Researcher: The target is a bacterial DNA primase, or part of one: MAHQSHLRPDSARIGTIDFPTVNRAALAALPALLGRWLPDGKKQGHEWVSRNPKRGDRKPGSFSVNLNTGRWADFAEADARGGDVISLAAYLASVTQYEAACELAKMLGLKGGAE

The starting binder is a nanobody: EVQLQASGGGLVQAGGSLRLSCAASGRTDDIWFTAWFRQAPGKEREFVTAIALSSGRTSYTDSVKGRFTISRDNAKNTVYLEMNSLKPEDTAVYYCATLDMSSAPTVRYAEGYAYWGQGTQVTVSS

Co-folded model of the target and the binder:
Amino acid sequence: MAHQSHLRPDSARIGTIDFPTVNRAALAALPALLGRWLPDGKKQGHEWVSRNPKRGDRKPGSFSVNLNTGRWADFAEADARGGDVISLAAYLASVTQYEAACELAKMLGLKGGAE
Amino acid sequence: EVQLQASGGGLVQAGGSLRLSCAASGRTDDIWFTAWFRQAPGKEREFVTAIALSSGRTSYTDSVKGRFTISRDNAKNTVYLEMNSLKPEDTAVYYCATLDMSSAPTVRYAEGYAYWGQGTQVTVSS
């Protein structure tokens, strides 16, 4: 039966991942993720405040993630900042944002790679 | 649940070579990184190397760069550590471990790794 051959999955045809969709889903799960990702942190208002695990920091409280937006920064390190959960995961794992987005999508059960 | 089987350790003279294997079974489709850690007697477990299974990206601790090579064979769910120019300081129990995004994505830190193999002993005689 050949009349179904034109129904190809759009999400997989070029290998592109939809960053906004992944970020929205990650943001919705962010408190649970940070409990696992930054376990020495604590919620302070709308922020998850912890040490930066990549620096072996003995000075807690320099790393902050906004739970409403996913923006993050290490106030002890000028270049360590980002605007979303994908960039946070990429920073923590030292990988590209594309690779982090793919792994986040898989974990969150999103789209073609999620099943 | 992932099960890991580390193997390939042994006794070797300084300057020799060994190849370790880490075979994964169970729910292997979520593994992001597989890493090797080692622990010498009386010392803390330390990071040696890691590989991202999908991208092939690698990371090495400074003391093994140029001597150790991590590689993967995704079809066999197996990661290898080729250790060359071995030194007595490399004597340790070597553990493989796996990381996925549902735990801490801090690749060089043992606390982020959810599943661990039993160790395999590497002994390098002088």
């Amino acid at each position: 039966m050949a009349h179904q051959s034109h129904l190809r999955p759009d999400s997989a045809r070029i290998g592109t991942i939809d960053f906004p969709t992944v970020n929205r889903a990650a943001l919705a799960a962010l408190p649970a993720l940070l409990g696992r990702w930054l376990p020495d942190g604590k919620k302070q208002g709308h922020e998850w405040v912890s040490r930066n695990p990549k620096r072996g920091d003995r000075k807690p409280g320099s790393f902050s993630v906004n739970l409403n937006t996913g923006r993050w920064a290490d106030f002890a390190e000028a270049d360590a900042r980002g605007g979303d959960v994908i960039s946070l995961a990429a920073y923590l794992a030292s990988v590209t944002q594309y690779e982090a987005a793919c792994e986040l999508a898989k974990m969150l059960g999103l789209k073609g790679g999620a099943e | 649940e992932v099960q890991l089987q580390a193997s390939g350790g042994g006794l070797v003279q300084a300057g020799g070579s060994l190849r370790l294997s880490c075979a994964a079974s169970g729910r292997t489709d979520d593994i992001w990184f597989t890493a090797w850690f080692r622990q010498a007697p009386g010392k803390e477990r330390e990071f040696v190397t890691a590989i991202a299974l999908s991208s092939g990206r690698t990371s090495y601790t400074d003391s093994v760069k140029g001597r150790f090579t991590i590689s993967r064979d995704n079809a066999k769910n197996t990661v290898y550590l080729e250790m060359n120019s071995l030194k007595p300081e490399d004597t340790a129990v070597y553990y493989c471990a796996t990381l996925d995004m549902s735990s801490a994505p801090t690749v060089r830190y043992a606390e982020g790794y959810a599943y661990w193999g039993q160790g395999t002993q590497v002994t390098v005689s002088s």

Where do they meet?

Modeller: On a mostly helical surface. The target offers a hydrophobic patch including Trp37, Leu92, Ala93, Val95 and Met107, with Arg36, Glu99 and Glu103 nearby and a loop carrying Pro53 and Lys54. The binder's CDR1 covers target Val95, CDR2 meets Glu99, and CDR3 lies across Trp37 and reaches the loop. Numbering is sequential along each chain, not an antibody scheme. All structures and binding outcomes here are computed predictions, not measurements.

Researcher: Good or bad for binding: S102A with S103N, in CDR3?

Modeller: Good, by prediction, and this mutant becomes the baseline, the design that further mutations build on and are compared with. Binder Ala102 still rests against target Met107 but loses the backbone hydrogen bond to Arg36. Binder Asn103 bonds to that arginine, whereas Ser103 made a backbone hydrogen bond to target Trp37. Binder Ala104 also leaves that tryptophan. The mutations come together, so neither can take the credit alone.

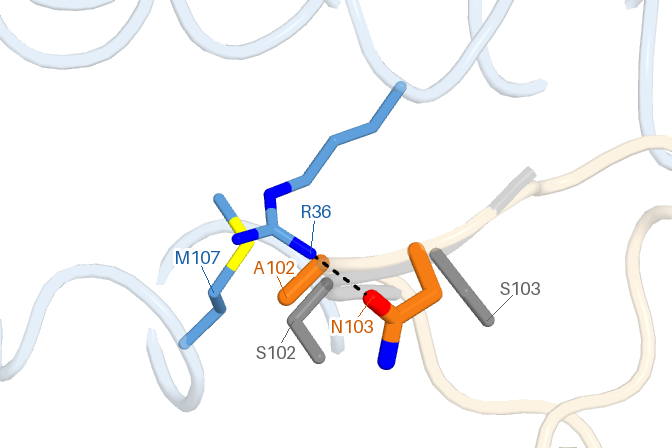
S102A and S103N beside target Arg36 and Met107, with old side chains gray, new ones orange and target residues blue. The close-ups each come from a single predicted structure, whose polar contacts are dashed; the discussion ignores those that don't recur across predictions.

Researcher: Does F33G, in CDR1, favour binding or disfavour it?

Modeller: It strongly disfavours predicted binding. Binder Phe33 lies against target Val95, and with glycine the nanobody has no reliable placement. Removing the ring probably takes away hydrophobic cover and loosens the loop.

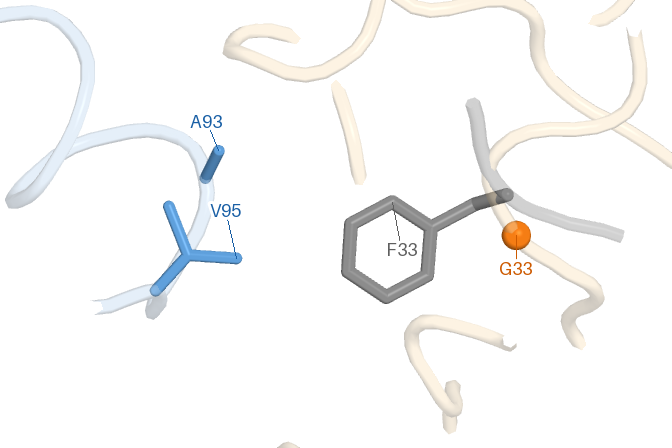
F33G with target Ala93 and Val95.

Researcher: Would you expect T106L, in CDR3, to destabilise the complex?

Modeller: No, the complex is predicted to be stabilised, and the mutation joins the baseline. Binder Leu106 touches target Pro53 and Leu92, as the threonine did. A larger, wholly nonpolar side chain plausibly suits those hydrophobic neighbours better. The gain comes even though binder Asn103 loses its hydrogen bond to target Arg36.

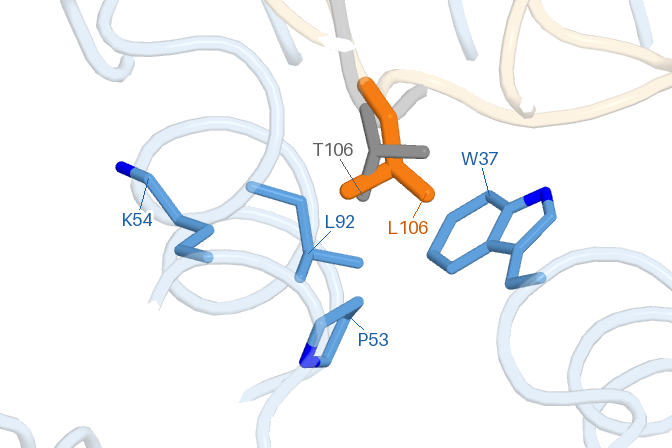
T106L among target Trp37, Pro53, Lys54 and Leu92.

Researcher: Is A52M, in CDR2, something I'd regret ordering?

Modeller: No, it improves computed binding and is carried forward. Binder Ala52 has no lasting target contact, while methionine reaches target Glu99, perhaps lying along the nonpolar stem of that side chain. Binder Trp32 also gains contact with target Ala100, though binder Ser55 gives up its hydrogen bond to target Glu99. The extra packing seems to outweigh that loss.

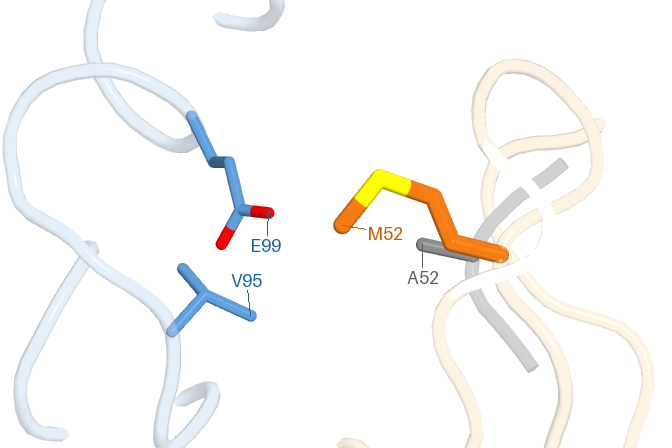
A52M near target Val95 and Glu99.

Researcher: Imagine a mutant differing from the baseline only by W32F, in CDR1. How would its affinity compare?

Modeller: Its predicted affinity is much lower. Binder Trp32 spans target Ala93, Val95, Ala100 and Glu103, and the smaller ring keeps only Ala93 and Glu103. CDR3 suffers too: binder Met101 leaves target Trp37, binder Ala102 leaves target Met107, and binder Pro105 loses its backbone hydrogen bond to target Ala93. New CDR2 contacts with target Glu99 and Glu103 do not compensate. The broad indole may help seat the whole interface.

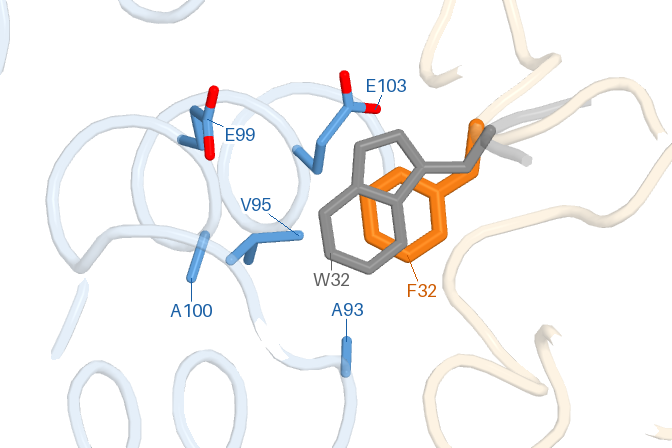
W32F with target Ala93, Val95, Glu99, Ala100 and Glu103.

Researcher: Does F33L reduce how well the binder holds on?

Modeller: Yes, the modelled hold is greatly reduced. Where binder Phe33 covered target Val95, the leucine mutant finds no convincing binding position. Since glycine also fares badly, hydrophobicity alone seems insufficient, and the ring's size or flat shape probably matters.

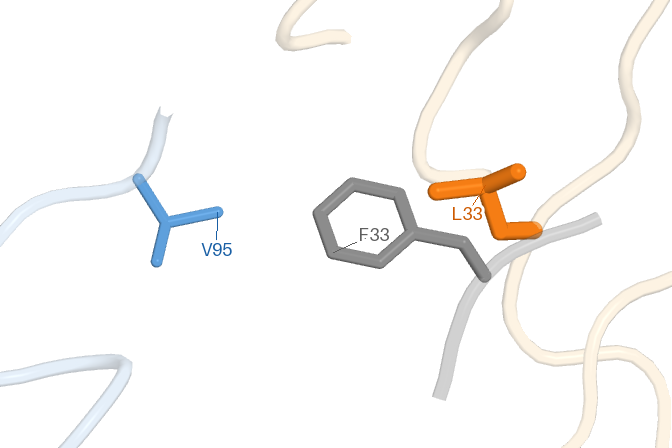
F33L beside target Val95.

Researcher: P105Y, in CDR3: good or bad for binding?

Modeller: Very bad, in the prediction. Binder Pro105 nestles against target Trp37 and Leu92, and its backbone hydrogen-bonds to that of target Ala93. With tyrosine, no dependable complex emerges. The large ring may not fit where the chains approach so closely.

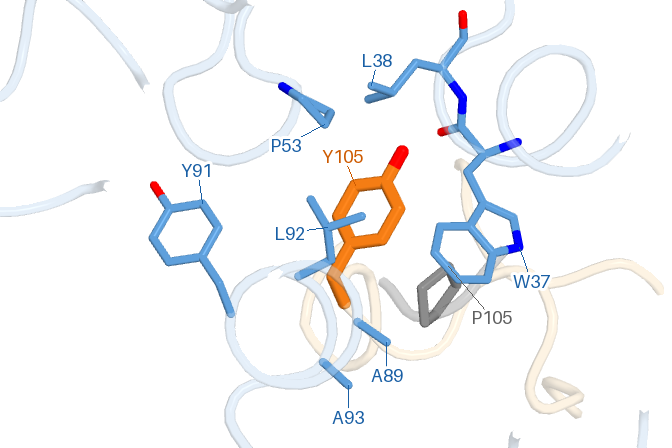
P105Y overlaid on the baseline pose, near target Trp37, Leu92 and Ala93.

Researcher: Does Y109L, further along CDR3, favour binding or disfavour it?

Modeller: Neither, it seems from the prediction, so tyrosine stays. Binder Tyr109 leans on target Lys54 and hydrogen-bonds to its backbone. Leucine has no hydroxyl for that bond and touches target Pro53 instead, apparently an even trade.

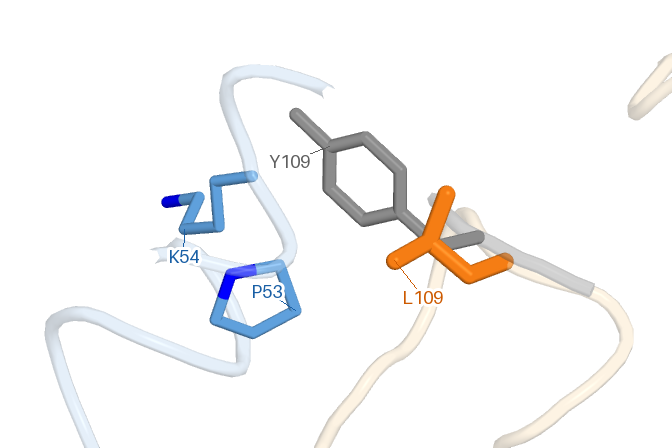
Y109L with target Pro53 and Lys54.

Researcher: Would you expect M101A, also in CDR3, to destabilise the complex?

Modeller: Yes, severe destabilisation is expected. Binder Met101 reaches among target Trp37, Ala89, Glu103, Leu104 and Met107, and makes a backbone hydrogen bond to that tryptophan. The alanine mutant cannot be placed with confidence. Long, flexible methionine probably acts as an anchor, filling a largely hydrophobic hollow that a methyl group would leave empty.

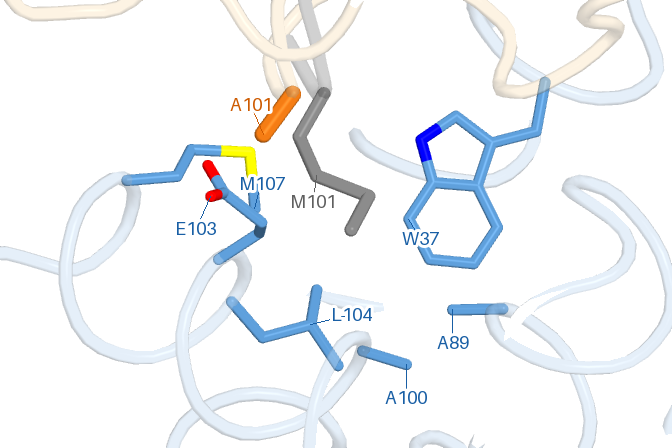
M101A among target Trp37, Ala89, Glu103, Leu104 and Met107.

Researcher: Would I regret ordering L53Q, in CDR2?

Modeller: Not really; predicted binding is about unchanged, and the baseline keeps leucine. Neither binder Leu53 nor its glutamine replacement holds a contact with the target, which may be why polarity matters little here.

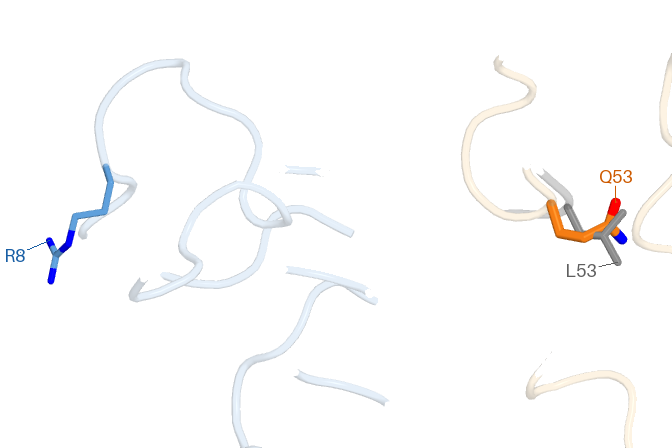
L53Q with target Arg8.

Researcher: Suppose the only difference from the baseline is W32K. How does affinity compare?

Modeller: It is predicted to be far lower. Binder Trp32's spread over target Ala93, Val95, Ala100 and Glu103 gives way to no trustworthy arrangement at all. Lysine could in principle pair with a nearby glutamate, but this result and the phenylalanine one suggest that the site needs a wide, flat surface.

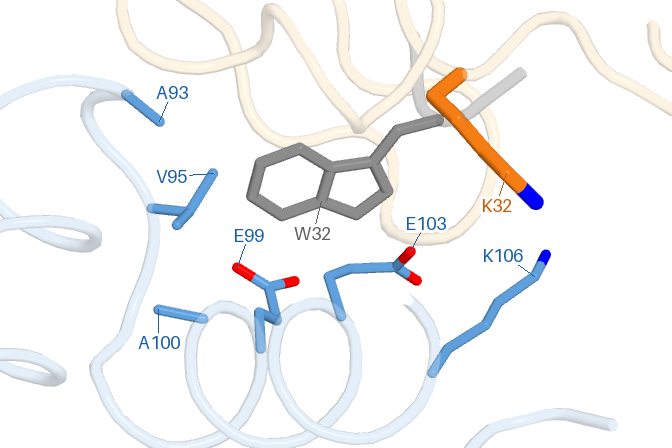
W32K with target Ala93, Val95, Glu99, Ala100, Glu103 and Lys106.

Researcher: Does P105F loosen the binder's hold?

Modeller: Yes, the computed hold is far weaker. Proline's fit against target Trp37 and Leu92 is replaced by an uncertain placement. Phenylalanine lacks tyrosine's hydroxyl, so that group alone cannot explain the trouble. Bulk, or the loss of proline's shape, is more likely.

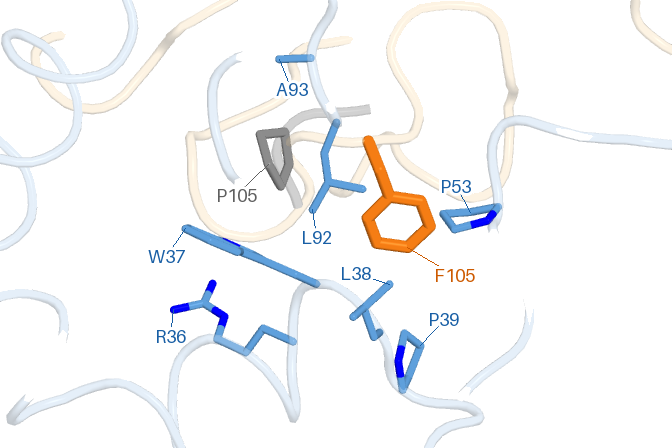
P105F near target Trp37, Pro53, Leu92 and Ala93.

Researcher: Good or bad for binding: S54N, in CDR2?

Modeller: Neither, as modelled, and serine stays. Binder Ser54 has no persistent target contact, and asparagine only grazes target Glu103, presumably too lightly to matter.

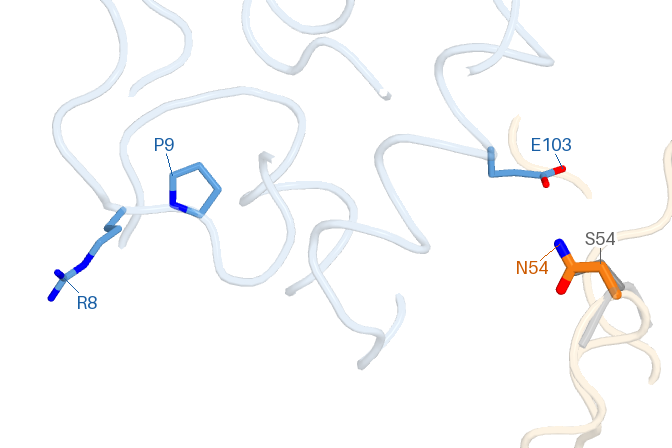
S54N with target Arg8, Pro9 and Glu103.

Researcher: Does D100T, in CDR3, favour or disfavour binding?

Modeller: It favours predicted binding and enters the baseline. Neither aspartate nor threonine at binder position 100 steadily touches the target, so direct contacts do not explain the gain. Binder Ala104 does return to target Trp37. Removing a charge beside binder Met101 might let the loop settle better, but that is conjecture.

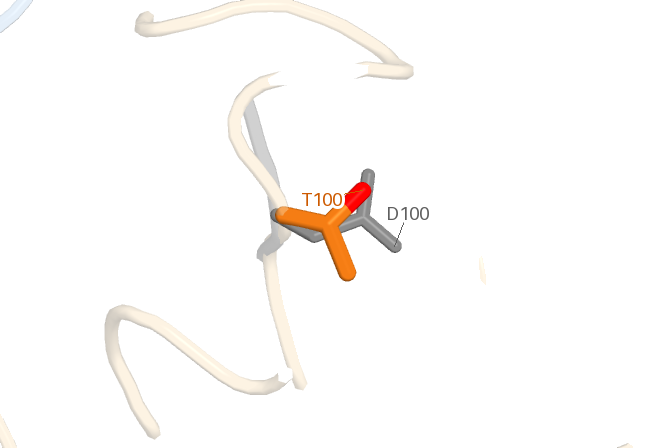
D100T, with no target residue close enough to be drawn.

Researcher: Would P105V together with E111G, both in CDR3, destabilise the complex?

Modeller: No, stability is expected to stay about the same, and neither mutation is kept. Binder Val105 retains proline's contacts with target Trp37 and Leu92 but not the backbone bond to Ala93. Binder Gly111 loses glutamate's faint contact with target Arg51. Binder Ser55 regains target Glu99, while binder Trp32, Met101 and Ala104 let go of target Val95, Ala89 and Trp37, respectively. Compact, nonpolar valine appears to be a passable substitute for proline, though the paired mutation could mask a cost.

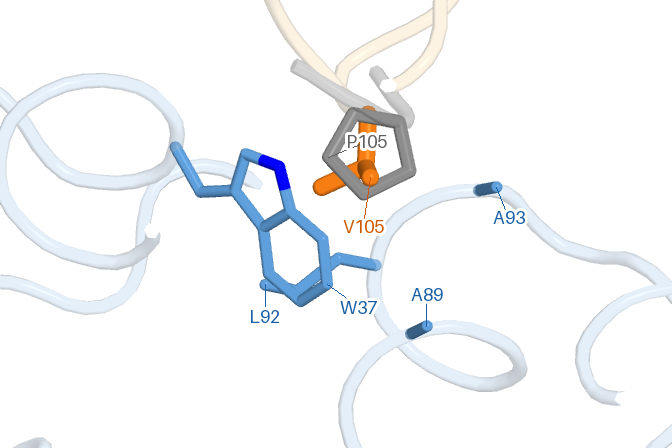
P105V with target Trp37, Ala89, Leu92 and Ala93.

Researcher: Is P105S something I'd regret ordering, binding-wise?

Modeller: Probably; predicted binding gets much worse. Binder Pro105 engages target Trp37, Leu92 and Ala93, whereas the serine mutant has no well-defined bound position. Serine is small, so avoiding bulk is not enough. Taken with the aromatics and valine, this suggests that the position needs both compactness and hydrophobicity.

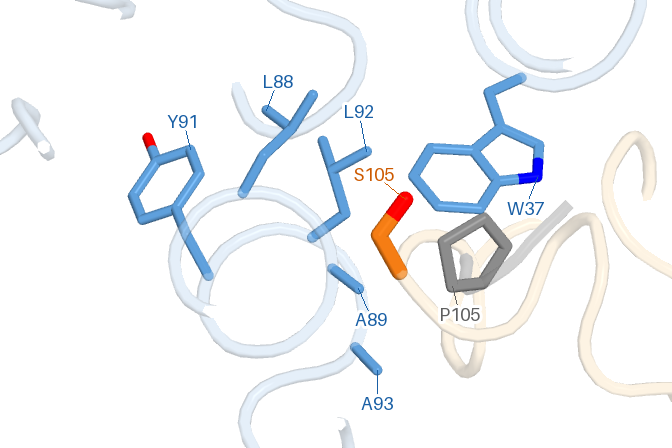
P105S overlaid on the baseline pose, near target Trp37, Ala89, Leu92 and Ala93.

Researcher: Which design comes out best overall?

Modeller: The one carrying A52M, D100T, S102A, S103N and T106L. Its predicted binding is far better than the starting nanobody's, and its interface is modelled with confidence. Its sequence is: EVQLQASGGGLVQAGGSLRLSCAASGRTDDIWFTAWFRQAPGKEREFVTAIMLSSGRTSYTDSVKGRFTISRDNAKNTVYLEMNSLKPEDTAVYYCATLTMANAPLVRYAEGYAYWGQGTQVTVSS

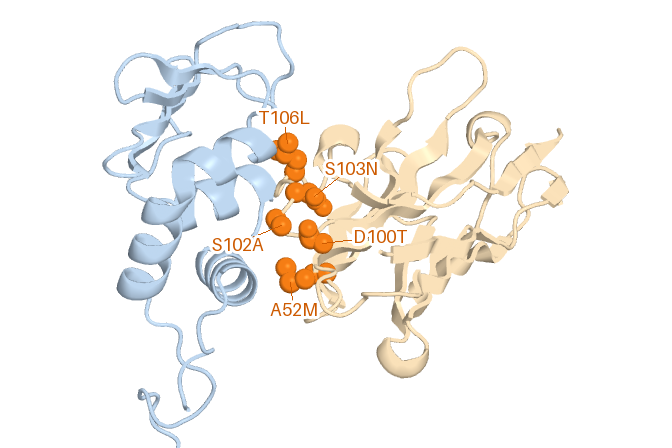
The whole final complex, with the target pale blue, the binder pale orange and side chains that differ from the start as orange spheres.

Researcher: What does this target want from a binder?

Modeller: The predictions favour closely fitted hydrophobic side chains at the core. On the binder, that means broad Trp32 across target Ala93, Val95 and Ala100, aromatic Phe33 on target Val95, long Met101 between target Trp37 and Met107, and compact Pro105 against target Trp37 and Leu92, where valine may also serve.

Around that core, they favour more nonpolar reach, with binder Met52 on target Glu99 and binder Leu106 on target Pro53 and Leu92. They also prefer binder Thr100 and the Ala102–Asn103 pair, for less clear reasons. Binder Arg57 keeps a salt bridge to target Glu99, though no mutant tests its worth. Binder positions 53, 54 and 109 tolerate the substitutions tried without gaining from them.

What to avoid, on these predictions, is shrinking the binder's side chains at 32, 33 or 101, trading Trp32 for a charged residue, or putting an aromatic or small polar residue at 105.